The surface we are looking at belongs to a bacterial RimI-like enzyme, annotated as a ribosomal protein S18 acetylase. An 80-residue helical minibinder covers two of its helices, along with the neighboring strands and loops.

Here is the target: MTVIRRATVDDVEVLAPLFDSYRQFYGQEPDLPRARAFLADRFTHSESIIFIASNGGGEYVGFVQLYPSFSSVRAARTFILNDLFVCPSGRRAGVAGELLLEAARFAHAVGAIRLTLSTAHTNEPAQKLYESLGWKLDQDFRSYVLTI

And here is the starting binder: NIFEEMIEALGEKMGEELTPAEFINALFDMDAEELIEFFKDFDEEFGEQFEEAYEENPEDFNDFMASIALSLAWQYYAEQ

Nobody has measured binding here; every structure and outcome is a computed prediction. Substitutions are always in the binder, and each variant is compared with its parent, the best design so far.

## Variant 1

We begin with N to S at position 25, A to L at 66, Q to R at 75 and Y to V at 77. Together they yield a tighter predicted binder.

S25 hydrogen-bonds to the backbone of target G94 and G97, where asparagine only rested against G94. L66 reaches target L81, N82, L84, L100 and L117, a largely greasy patch that alanine never steadily touched. V77 trades target L101 for H108, and R75 finds no steady partner. Positions 25 and 66 are plausible contributors, though neither is isolated. This becomes the parent.

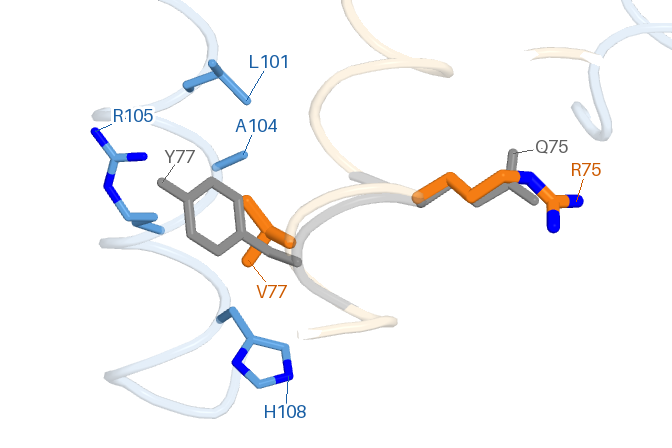
Y to V at 77 and Q to R at 75 (old side chains gray, new orange), with target L101, A104, R105 and H108 (blue). In every panel, a dashed line is a polar contact in that particular model; the text follows the consensus of the predictions, so the two can differ.

## Variant 2

Next come F to Y at position 28, E to F at 52 and L to H at 66. Predicted binding seems unaffected.

H66 hydrogen-bonds to the backbone of target L81 but lets go of L100 and L117, so a polar bond may offset lost packing. Y28 also loses target L100, while F52 stays on P125. We keep the parent.

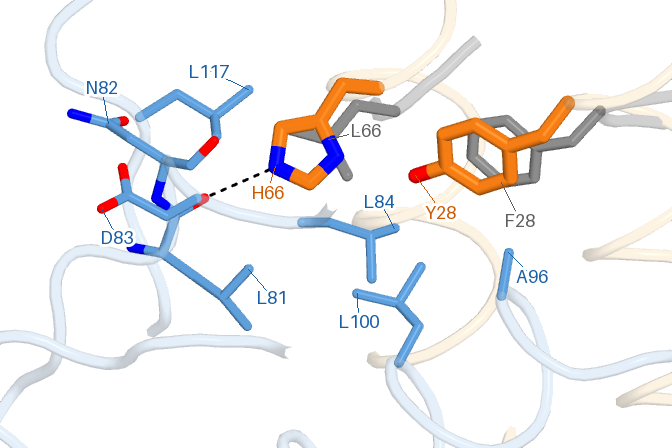
L to H at 66 and F to Y at 28, with target L81, L84, A96 and L100.

## Variant 3

With F to Y at position 28, F to L at 50, A to V at 73 and V to S at 77, predicted binding is greatly reduced.

The complex has no reliable arrangement, so we can only consult the parent. There, F50 lies on target L129, A73 against L100 and L101, and V77 on A104, R105 and H108. Crowding at 73 or lost nonpolar contact could be responsible.

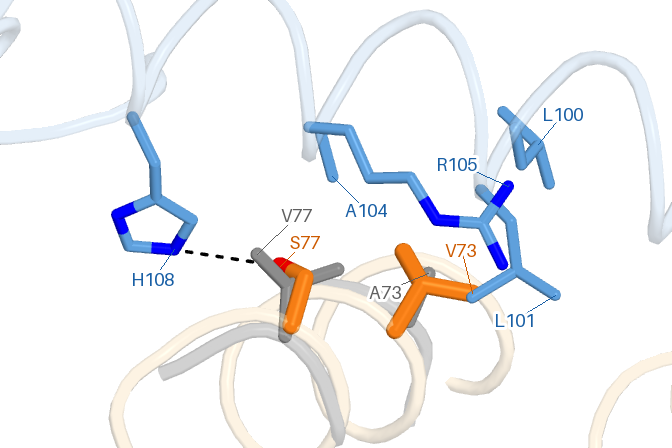
V to S at 77 and A to V at 73, with target L100, L101, A104, R105 and H108.

## Variant 4

P to N at position 20 makes for an essentially unchanged binder in the model. Both residues only graze target L101, which suggests this peripheral position contributes little. The parent stays.

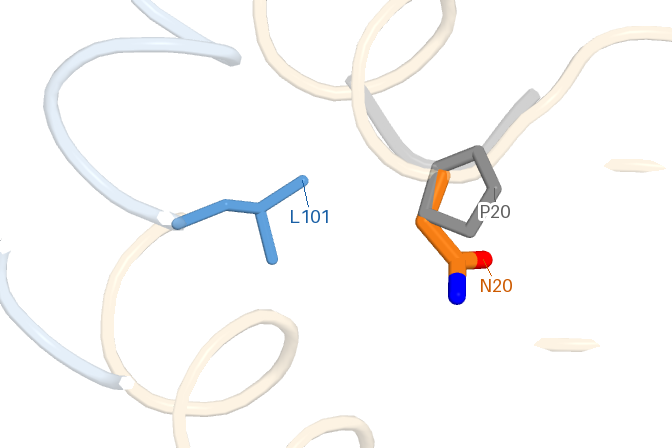
P to N at 20, with target L101.

## Variant 5

Once N to D at position 57 is made, the binder is expected to grip about as tightly as its parent. This loop residue keeps its hydrogen bond to target N123 but leaves H121, and binder D29 loses a bond to target R92. Apparently those losses are affordable. We stay with asparagine.

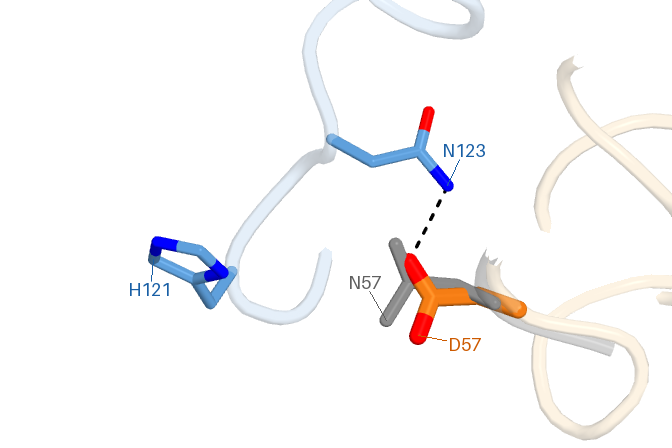
N to D at 57, with target H121 and N123.

## Variant 6

Now take F to Y at position 46, S to Y at 71, A to K at 73 and Y to W at 76. They yield a far looser predicted binder.

The model cannot place it with confidence. In the parent, F46 covers target L129 and L133, S71 bonds to W135, and A73 and Y76 meet L101. Every replacement is larger, and lysine brings charge against leucines, so crowding and chemical mismatch are both suspects.

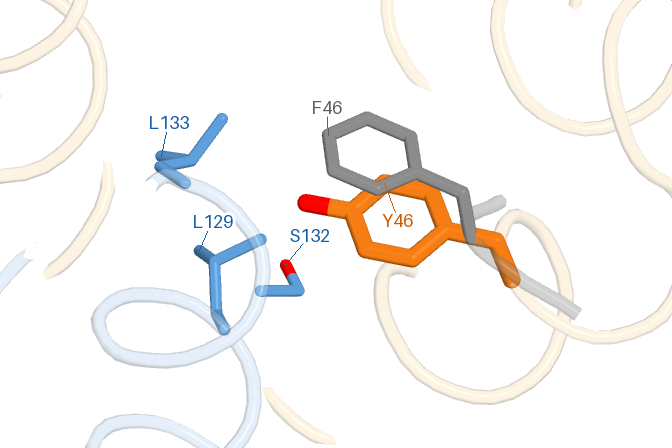
F to Y at 46, laid onto the parent's pose, with target L129, S132 and L133.

## Variant 7

F to M at position 28 and I to T at 68 look neutral for predicted binding. M28 keeps target A96 and L100 but loses L84, and T68 still meets L133. Binder L66 sheds some packing too. Both positions seem to accept modest changes, and the parent stands.

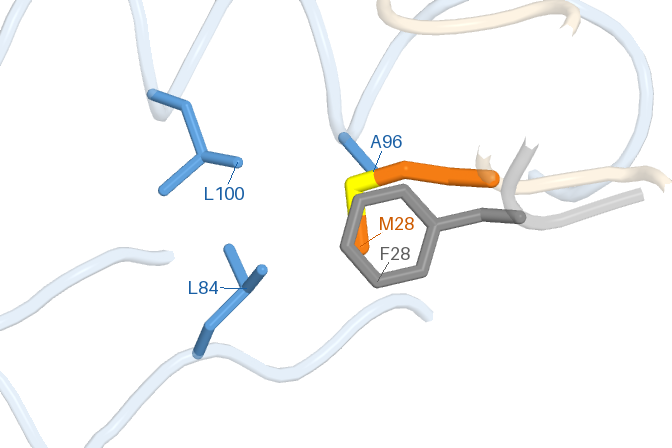
F to M at 28, with target L84, A96 and L100.

## Variant 8

Following N to Q at position 57 and D to Q at 63, predicted binding is enhanced.

The longer Q57 keeps the bond to target N123 and adds bonds to the backbone of H121 and N123. Q63 bonds to the backbone of target S118, where aspartate only skimmed the surface. Extra reach may help, though we cannot divide the credit. Both carry forward.

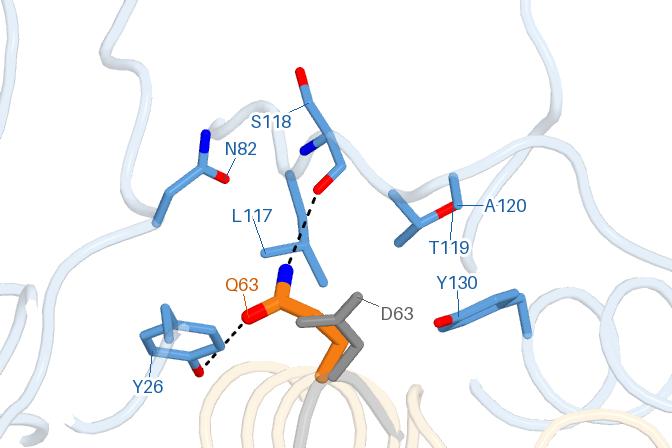
D to Q at 63, with target L117, S118, T119, A120 and Y130.

## Variant 9

D to Q at position 60, A to P at 69, V to T at 77 and A to L at 78 make for a worse predicted binder.

T77 keeps valine's partners, and the other positions remain marginal. Elsewhere, binder Q63 loses its bond to target S118, F28 leaves L100, and A53 leaves L129. Proline lacks the backbone NH a helix needs, so P69 may distort the binder's fifth helix.

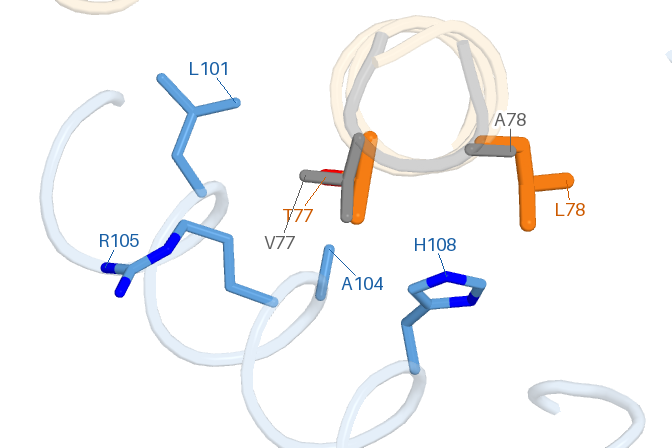
V to T at 77 and A to L at 78, with target A104, R105 and H108.

## Variant 10

With F to Y at position 46, F to Y at 64, I to V at 68 and A to G at 78, the binder is expected to grip more loosely.

Y46 moves from target L129 and L133 to S132, and Y64 also loses L129. V68 still meets L133, and G78 stays peripheral. The added hydroxyls may suit this leucine patch poorly, although glycine could also weaken the helix.

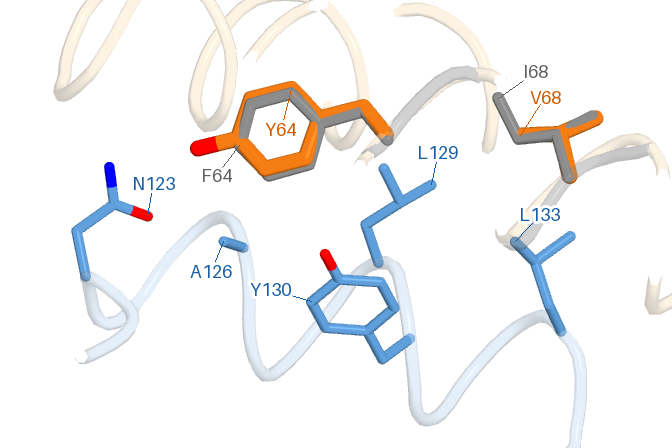
F to Y at 64 and I to V at 68, with target A126, L129, Y130 and L133.

## Variant 11

Here we have E to P at position 56, Q to G at 57, Q to I at 63 and V to N at 77. They yield a much looser predicted binder.

No trustworthy pose emerges. The side chains that bonded to target S118, H121 and N123 are gone, and 77 turns polar. Adjacent proline and glycine might also unsettle the end of the binder's fourth helix.

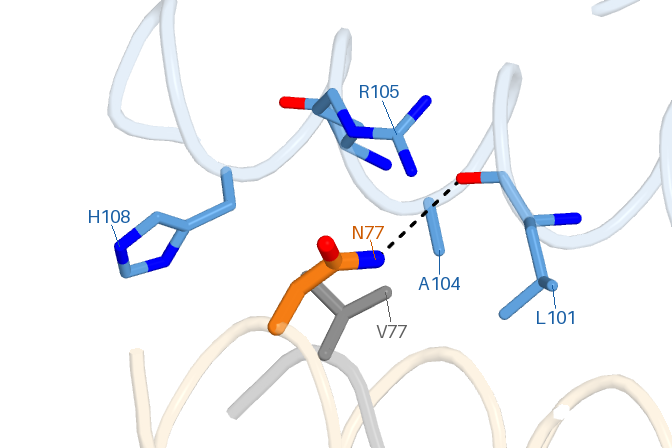
V to N at 77, with target L101, A104, R105 and H108.

## Variant 12

E to A at position 56, Q back to D at 63 and W to V at 74 seem to help predicted binding.

A56 meets target P125 instead of N123. D63 gives up the S118 bond and rests on T119. V74 only brushes target A104 and L115, abandoning tryptophan's broad contact. So the contacts don't explain the gain, but neither that bond nor the tryptophan appears essential. This is our new parent.

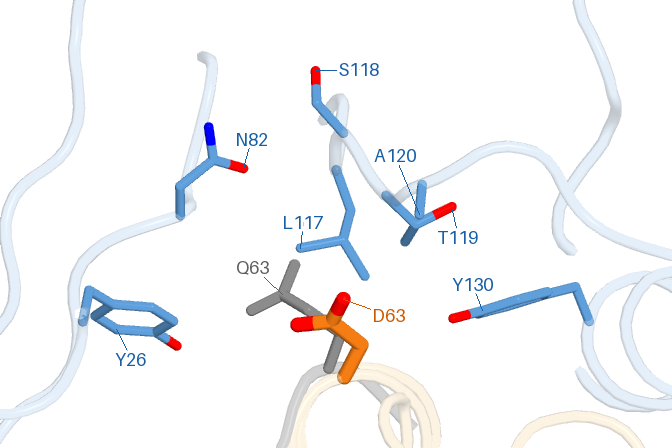
Q to D at 63, with target L117, S118, T119 and A120.

## Variant 13

Following A to P at position 69 and L to D at 70, predicted binding falls sharply.

The binder's placement becomes uncertain. L70 had nestled against target L81, L115 and W135, where burying a carboxylate should be costly. P69 also appeared in the weaker variant 9, so either substitution could contribute.

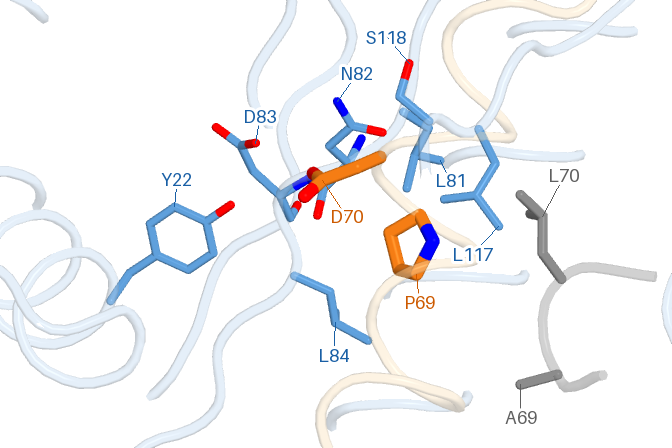
L to D at 70 and A to P at 69, laid onto the parent's pose, with target L81, L84 and L117.

## Variant 14

S to L at position 25 makes for a far worse predicted binder, and this time the cause is isolated.

In the parent, serine bonds to the target backbone from G94 through G97, where a helix begins and NH groups are typically exposed. Leucine cannot make those bonds and sits against G94 and E98. Binder A21 and F28 lose packing too, suggesting that its bulk disturbs the local fit.

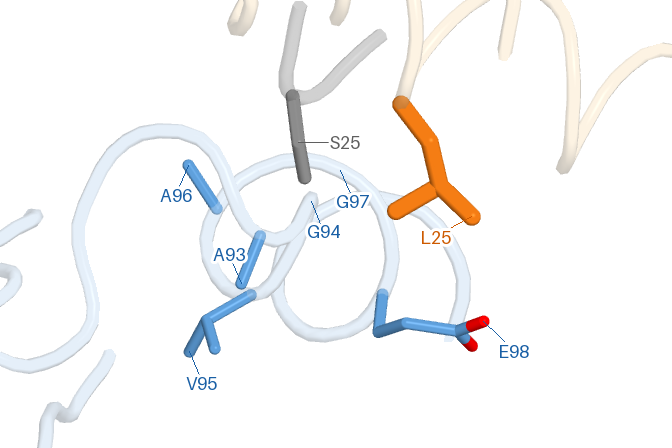
S to L at 25, with target G94, V95, A96, G97 and E98.

## Variant 15

Once S to D at position 25, A to E at 56 and R to E at 75 are made, the expected grip is looser.

D25 bonds to the target backbone from R92 through A96, but not G97. E56 returns to target N123, and E75 loses a bond that arginine now makes to the L133 backbone. Plentiful hydrogen bonds are evidently no guarantee; the added negative charge may carry a cost.

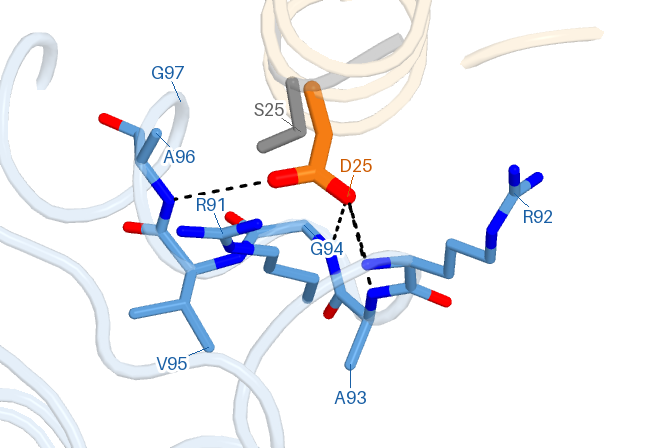
S to D at 25, with the target stretch from R91 to G97.

## Variant 16

Q to A at position 57 yields a predicted binder equivalent to the parent. Alanine gives up the bonds to target H121 and N123, so they seem to add little here, perhaps because water serves those groups equally well. We retain glutamine.

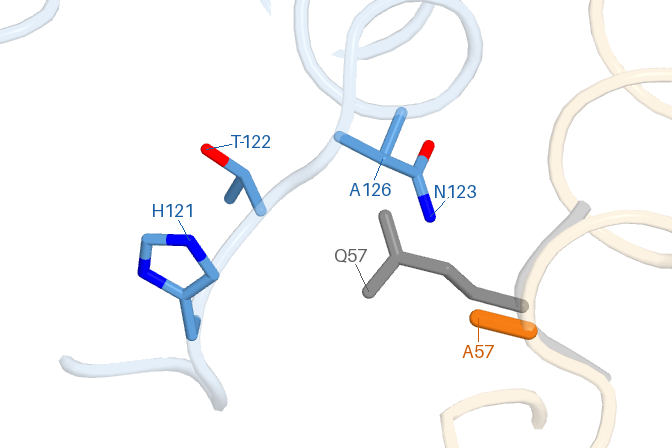
Q to A at 57, with target H121, T122 and N123.

## Variant 17

S to D at position 25, F to M at 46, Q to D at 57 and D to K at 60 seem to hurt predicted binding badly.

D25 again misses target G97, and M46 slips off L129 and L133. D57 scarcely reaches target N123, while K60 gains a bond to the H121 backbone. Since position 57 has been forgiving, suspicion falls more on 25 and 46.

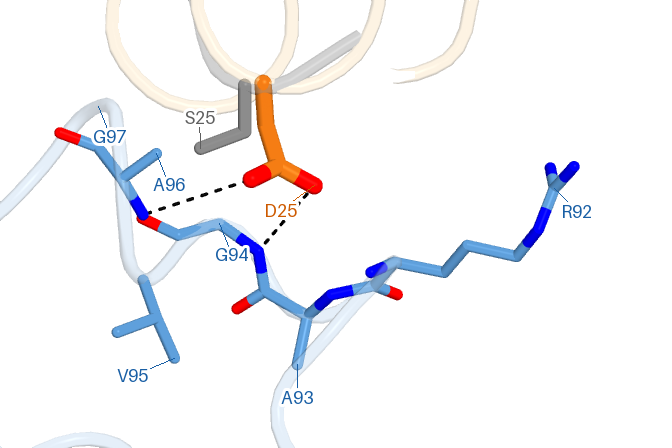
S to D at 25, with the target stretch from R92 to G97.

## Variant 18

Following Q to M at position 49, I to G at 68 and A to N at 73, predicted binding is greatly reduced.

The model settles on no dependable complex. Methionine cannot replace glutamine's bond to target S132, glycine removes the side chain covering L133, and asparagine puts a polar group against L100 and L101. Any of these could matter.

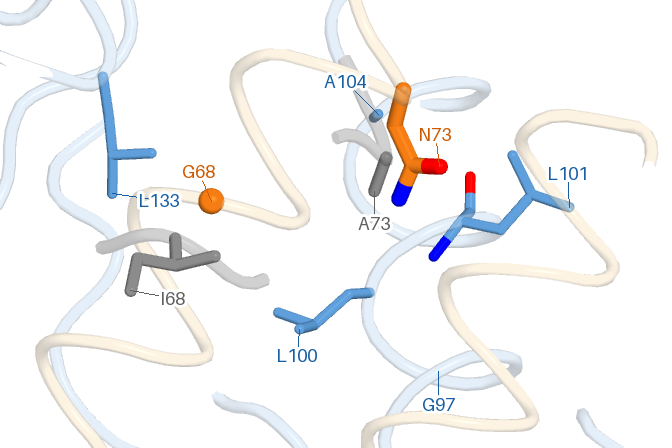
A to N at 73 and I to G at 68, with target L100, L101 and L133.

## Variant 19

S to A at position 67 makes for a better predicted binder. Both residues lie against target Y130 and W135, and the bond to W135 survives because it uses the binder's backbone. Unchanged contacts don't explain the gain; alanine may stabilize the helix, or spare a hydroxyl from burial. We keep it.

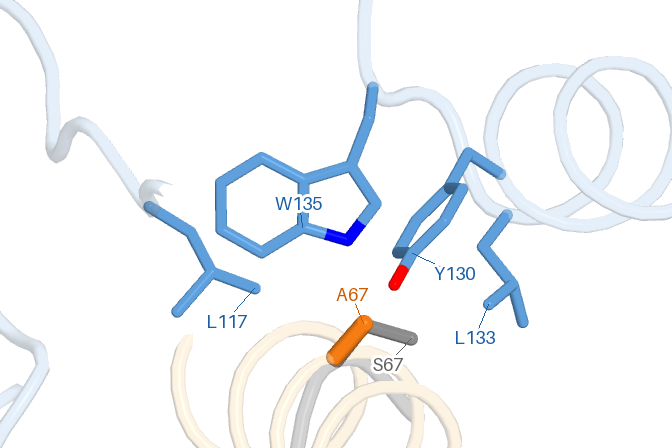
S to A at 67, with target L117, Y130, L133 and W135.

## What this target wants

Variant 19 is the best overall, predicted to bind far better than the start, with a confidently modelled interface: NIFEEMIEALGEKMGEELTPAEFISALFDMDAEELIEFFKDFDEEFGEQFEEAYEAQPEDFNDFMLAIALSLAVRYVAEQ

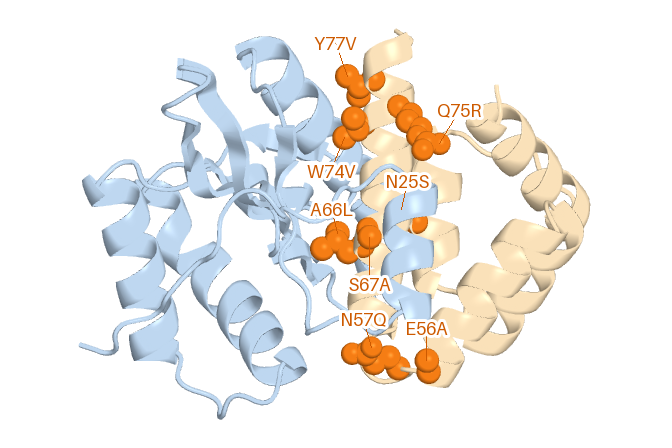
The final complex, target pale blue and binder pale orange, with side chains that differ from the start as orange spheres.

The predictions favor a largely nonpolar face with one small polar anchor. That anchor is binder S25, bonding to the target backbone from G94 to G97. The fifth helix supplies much of the packing: L66 against target L84, L100 and L117, L70 against L81, L115 and W135, and V77 against A104, R105 and H108. Alanine is favored at 67, beside target Y130 and W135, and seems to suit 73, beside L100 and L101. Binder F46, F50, F64 and I68 cover the patch around target L129 and L133, while F28 covers A96 and L100.

There is latitude at binder positions 20, 28 and 57, and 74 need not be large. The clearest thing to avoid is leucine at 25. On weaker evidence, from combined substitutions, the predictions also disfavor aspartate at 25 or 70, larger residues at 73, polar residues at 77, replacing F46, and proline or glycine within the contacting helices.